# Side-chain replacements in a minibinder against a YdhG-like protein

The target is a YdhG-like domain-containing protein from Cognatishimia, and the sequence shown may be one domain of it. Its site combines strand residues with neighbouring loops and is rich in basic and aromatic side chains. The binder is a helical protein of 94 residues. All structures and binding outcomes here come from computation, not experiment.

Target sequence: MHFEDPDIATVFNAYPPDVQEGLLRLRALVFEVAAETPEIGSLKEVLRWGQPSYVTPDKKAATTLRLGPHKAARFALFAHCQSRVIADYAARYPGWDRIDGNRAVLFERADEIEPFRLRSLIKDALTYHLV

Starting binder: NEQEIEEKLEYATKKFAPELKSPDYIELQKLVNMADFEEFLKKLKKLMKEKGGDLKNRIILLIFKALYYFKIGDFKKFYKYYGKAEKLMPIYDN

At the start, binder L9, T13, L20, Q29, I63, F64 and L67 surround target W49. Acidic residues on helix 1 pair with target R48 and K60, while binder F70 and F75 lie against target H80. Each mutant is compared with the parent sequence, the best design up to that point.

## N33H

N33H, in helix 2, is predicted to improve binding. Histidine keeps the hydrogen bond to the backbone of target W49 and now bonds to target Q51 through its side chain instead of its backbone. Binder E2 also gains a hydrogen bond to target H129, although binder L9 leaves W49. The ring may suit this polar spot, and the mutant becomes the parent sequence.

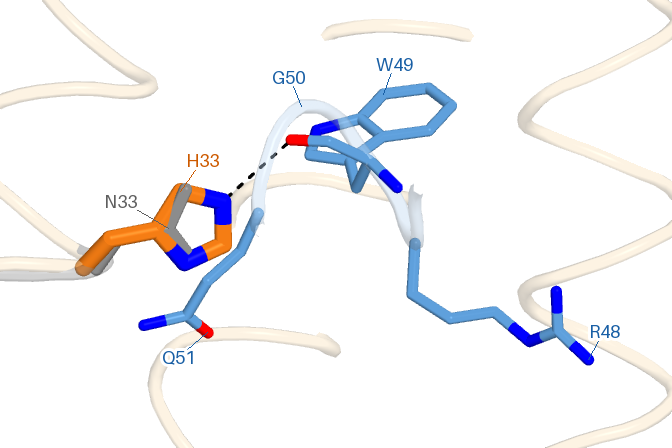
N33H beside target R48, W49, G50 and Q51, with the old side chain gray, the new one orange and target residues blue. Each close-up shows one of several predicted models, with close polar atoms joined by dashes; a bond that most other predictions lack is treated as absent in the text.

## L9E, F16K, M34Y and F64L

This mutant is far less likely to bind, by the model, and cannot be placed reliably on the target. In the parent, binder F16 and F64 touch target W49, and binder M34 rests on target H70 and K71. Removing aromatic rings around the tryptophan may contribute, but no replacement is isolated.

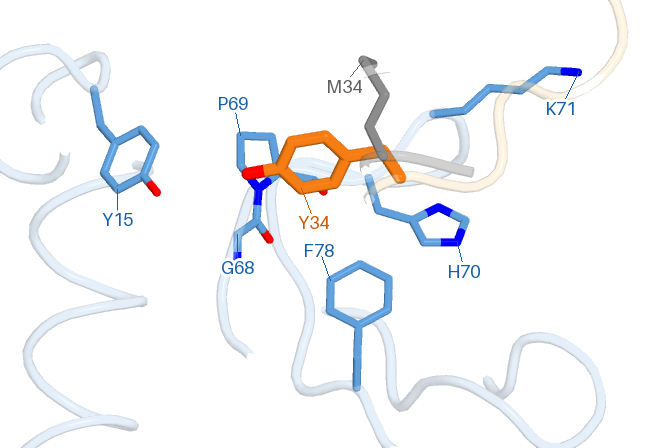
M34Y overlaid on the parent's pose, near target P69, H70, K71 and F78.

## E10P, F37N, F64M and F70Y

Together these replacements are predicted to impair binding severely. Binder P10 cannot form glutamate's salt bridge with target R48, and proline may distort helix 1. Binder N37 only grazes target R103, where phenylalanine packed, while binder M64 and Y70 retain contact with target W49 and H80, respectively.

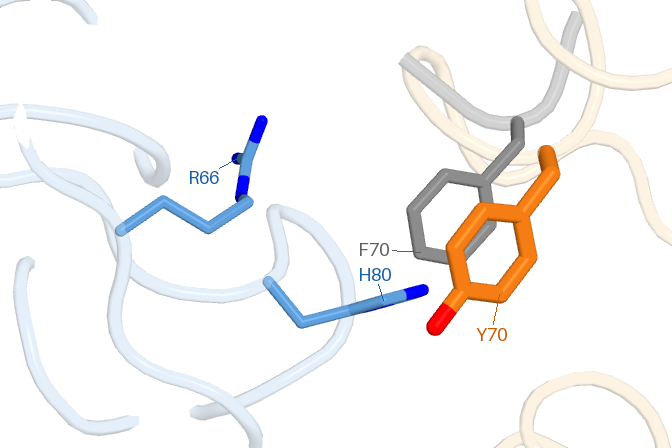
F70Y with target R66 and H80.

## K71Y

The K71Y mutant is predicted to bind much more weakly. In helix 4, binder K71 hydrogen-bonds to target Q51 despite the like charge of target R66 nearby. Tyrosine gives up that bond and leans on R66, which loses its salt bridge with binder E6. The ring's bulk may cost more than relieving the repulsion gains.

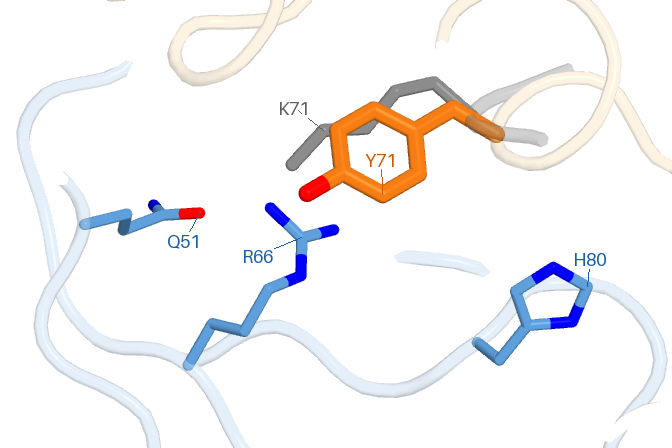
K71Y with target Q51, R66 and H80.

## Q3F

Q3F leaves predicted binding essentially unchanged. Phenylalanine, near the start of helix 1, keeps glutamine's contact with target K60 and also reaches target H129. The added contact brings no clear benefit, and the parent sequence stays.

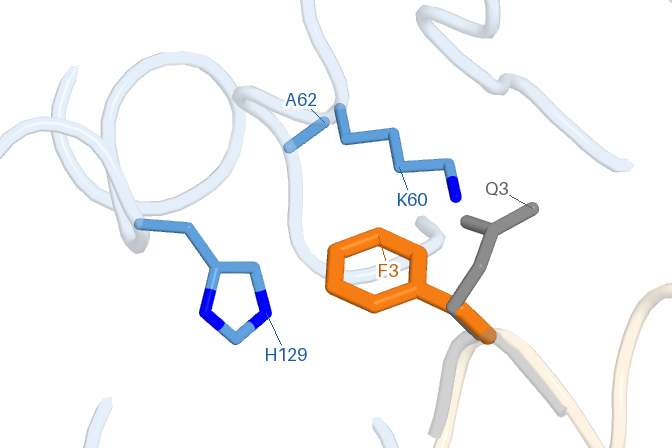
Q3F with target K60, A62 and H129.

## Q29V, F37W, F70M and F75E

This combination is about as likely to bind as the parent, by the model, and is not kept. Binder V29 touches target G50 instead of W49, while binder W37 and M70 maintain packing on target R103 and H80. Binder E75 loses phenylalanine's packing on target H80 and Q82; a new salt bridge between binder K21 and target D7 may compensate.

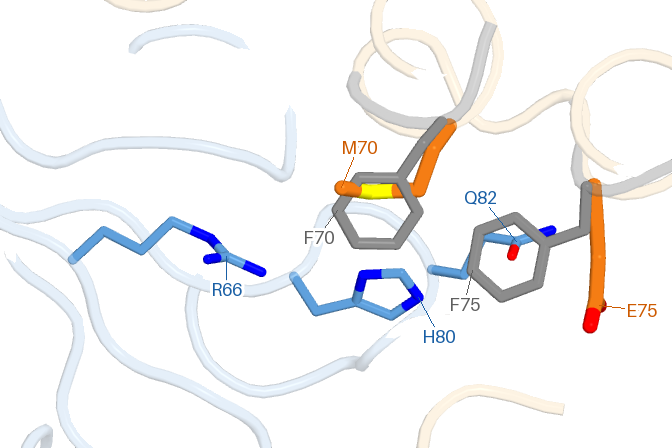
F70M and F75E with target R66, H80 and Q82.

## T13N

Predicted binding is about the same with T13N, which is not adopted. Asparagine, in helix 1, packs against target W49, whereas threonine bonded to its backbone. Binder L9 and H33 gain contact with W49 while binder E2 loses contacts at target T63, T64 and H80, so the changes may cancel.

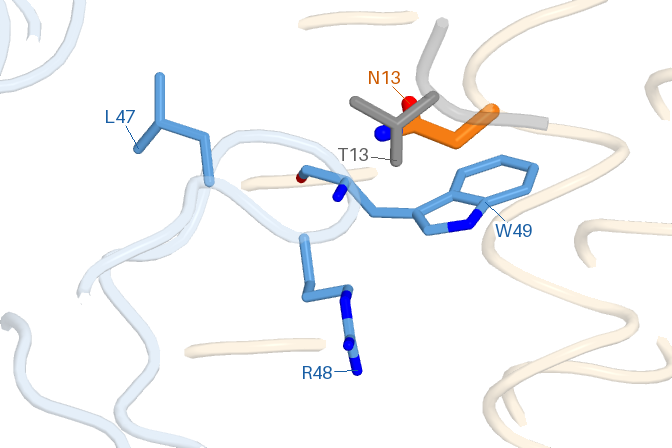
T13N with target L47, R48 and W49.

## E6D, E7R, L20V and G73D

Much weaker binding is predicted for this set. The shorter binder D6 still pairs with target R48 but no longer reaches target R66 or T64. Binder R7 has no stable partner, and binder V20 stays on target W49. In the loop, binder D73 touches target C81 but loses glycine's backbone bond to target Q82. Poorer reach and charge matching are plausible causes.

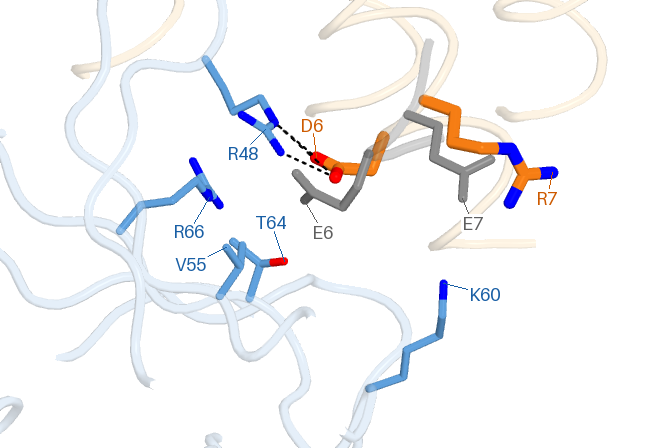
E6D and E7R with target R48, V55, K60, T64 and R66.

## E2L, L9Q, D36L and F75Y

These replacements are predicted to impair binding greatly, and the binder shifts on the target. Binder L2 trades hydrogen bonds to target T63, T64 and H129 for packing around target H80 and Y128. Binder L36 loses the salt bridge with target K71. Binder Q9 skims target H80, and binder Y75 moves to target C81 and R103. The new packing appears not to make up for the lost polar pairs.

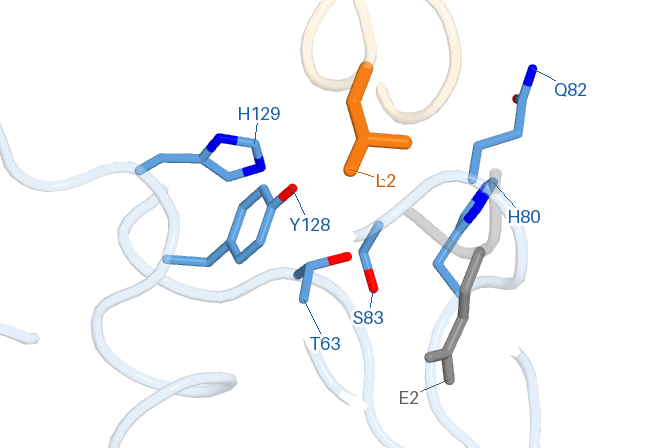
E2L, with the parent overlaid on the new pose, near target T63, H80, Q82, S83, Y128 and H129.

## L20F

L20F makes the design less likely to bind, by the model. Both side chains pack on target W49, but binder E2 loses hydrogen bonds to target T64 and H129. The larger ring may nudge helix 1, although the local contacts do not explain the decline.

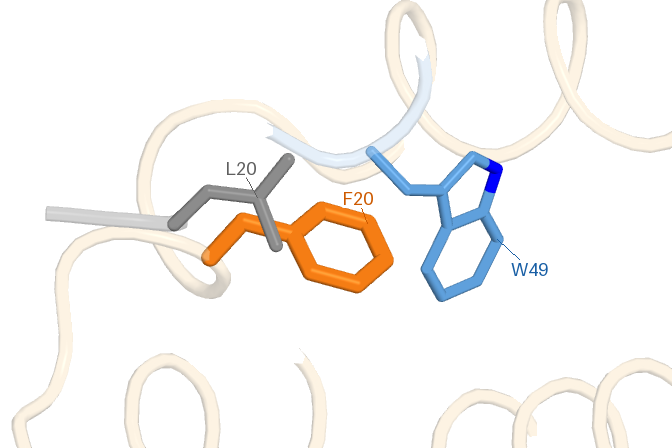
L20F with target W49.

## E6G, A12V, L67Q and F75D

This mutant is predicted to bind far more weakly. Binder G6 keeps only a backbone bond to target R48, losing the salt bridges to R48 and R66. Binder V12 and Q67 still touch target W49, though glutamine makes its surroundings more polar. Binder D75 gives up packing on target H80 and Q82, but a similar loss is tolerated in the F75E combination, suggesting that the main cost lies elsewhere.

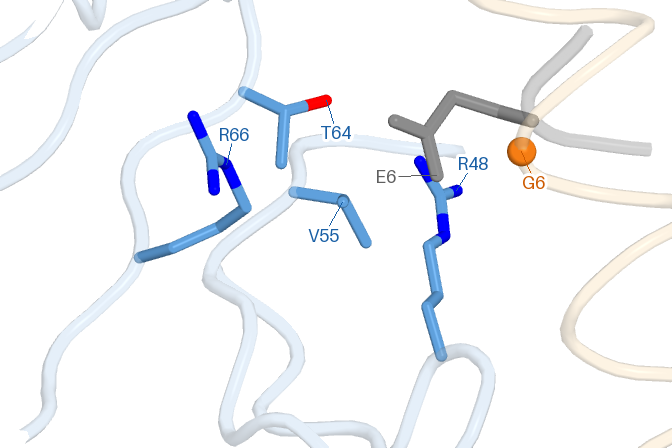
E6G with target R48, V55, T64 and R66.

## E6Y, L9V, H33Y and I72Q

By the model, binding becomes much less likely with these replacements. Binder Y6 packs on target R48 and T64 but cannot form salt bridges. Binder Y33 spreads over target W49, G50 and Q51, binder V9 meets target R48, and binder Q72 remains peripheral. Losing the acid at position 6 may outweigh the extra packing.

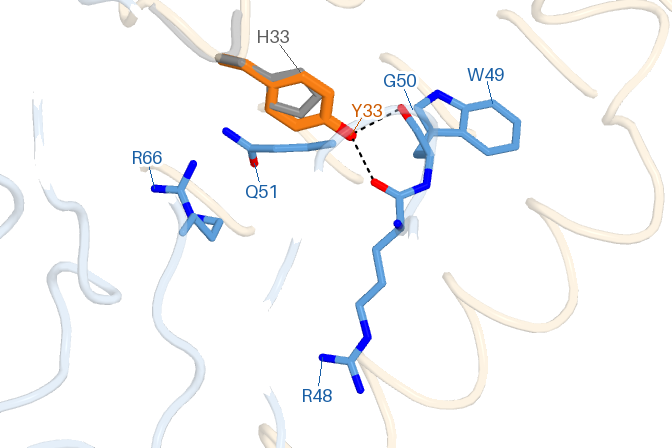
H33Y with target R48, W49, G50, Q51 and R66.

## E2N, L20M, A35S and K71R

A large drop in binding is predicted here. Binder N2 bonds to target H80 instead of T63, T64 and H129, while binder M20 and S35 preserve their contacts. Binder R71 presses against the like-charged target R66 and loses the bond to target Q51. As with K71Y, binder E6 parts from R66, suggesting that bulk at position 71 disturbs this pair.

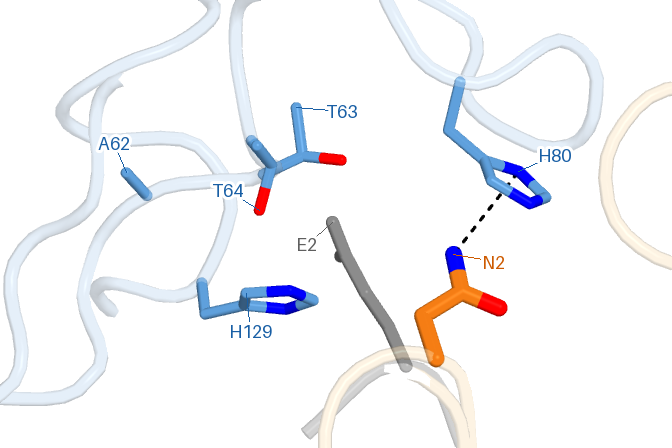
E2N with target A62, T63, T64, H80 and H129.

## A12N, T13V, F16W and H33T

The resulting mutant is predicted to bind more weakly. Binder N12 and W16 lose contact with target W49. Binder V13 and T33 pack on it, but neither keeps the hydrogen bond to its backbone. Binder E6 also loses its salt bridge with target R48, so the cost may be shared.

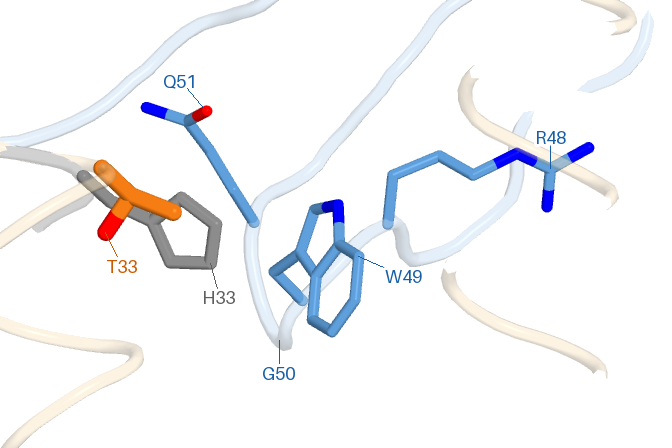
H33T with target R48, W49, G50 and Q51.

## Q3F, E10D, T13N and H33N

This combination is predicted to bind more tightly and becomes the parent sequence. Binder F3 adds contact with target H129, and binder D10 keeps the salt bridge with target R48. Binder N13 both packs on target W49 and bonds to its backbone. Position 33 reverts to asparagine, retaining contact with target W49 and Q51, and binder L9 returns to W49. Q3F and T13N are each neutral alone, so the gain may come from the other replacements or from their combination.

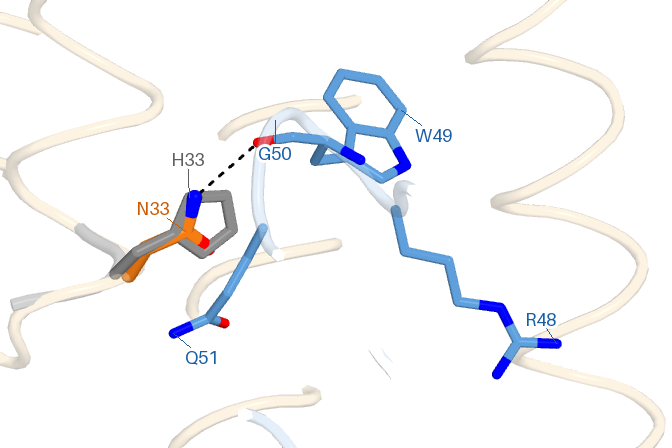
H33N with target R48, W49, G50 and Q51.

## F70D

F70D has little predicted effect on binding and is not retained. Aspartate, in helix 4, exchanges ring packing on target H80 for a side-chain hydrogen bond and keeps the backbone bond, apparently an even trade. Binder K71 loses its bond to target Q51, so that loss alone probably does not explain the K71Y result.

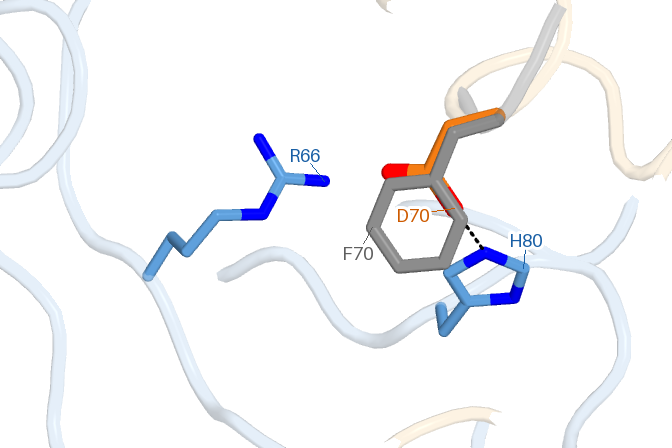
F70D with target R66 and H80.

## E6L, L9Q, A35L and L67F

These replacements are predicted to impair binding sharply. Binder L6 touches target R48 but forfeits the salt bridges to R48 and R66. Binder Q9 bonds to R66, binder L35 extends from target H70 to F78 and R103, and binder F67 stays on target W49. Binder D36 loses its pairing with target K71. Added packing again seems a poor substitute for paired charges.

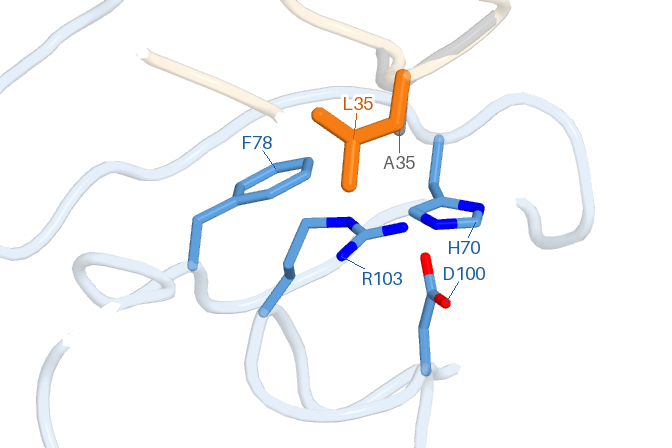
A35L with target H70, F78, D100 and R103.

## Final design

The best design overall differs from the start by Q3F, E10D and T13N. It is predicted to bind more tightly than the start, with a confidently modelled interface.

Final binder: NEFEIEEKLDYANKKFAPELKSPDYIELQKLVNMADFEEFLKKLKKLMKEKGGDLKNRIILLIFKALYYFKIGDFKKFYKYYGKAEKLMPIYDN

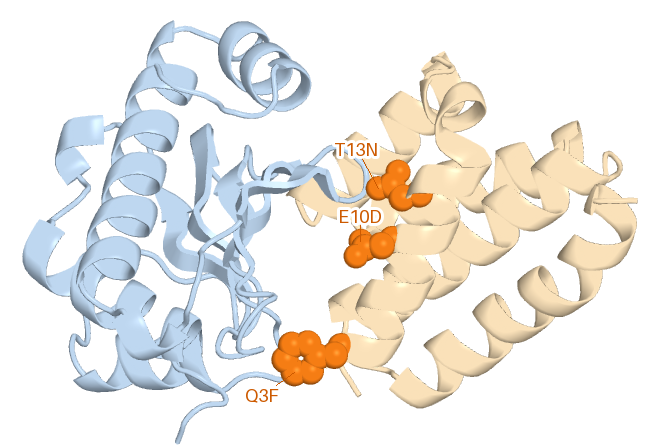
The final complex, with the target pale blue, the binder pale orange and side chains that differ from the start as orange spheres.

## What the predictions favor

The predictions favor enclosing target W49 with the nonpolar binder residues L9, A12, L20, I63, F64 and L67, while polar side chains at 13 and 33 bond to its backbone. Leucine is preferred to phenylalanine at 20, and either asparagine or histidine can serve at 33.

Acidic binder residues complement the basic surroundings: E6 for target R48 and R66, D10 or E10 for R48, and D36 for target K71. Binder E2 supplies hydrogen bonds near target T63. Every mutant that replaces E2, E6 or D36 is predicted to bind much more weakly, although each carries other replacements too.

Binder positions 3 and 70 tolerate both polar and aromatic side chains, whereas position 71 favors lysine. The changes to avoid are added bulk beside target R66 and trading salt bridges for hydrophobic contact.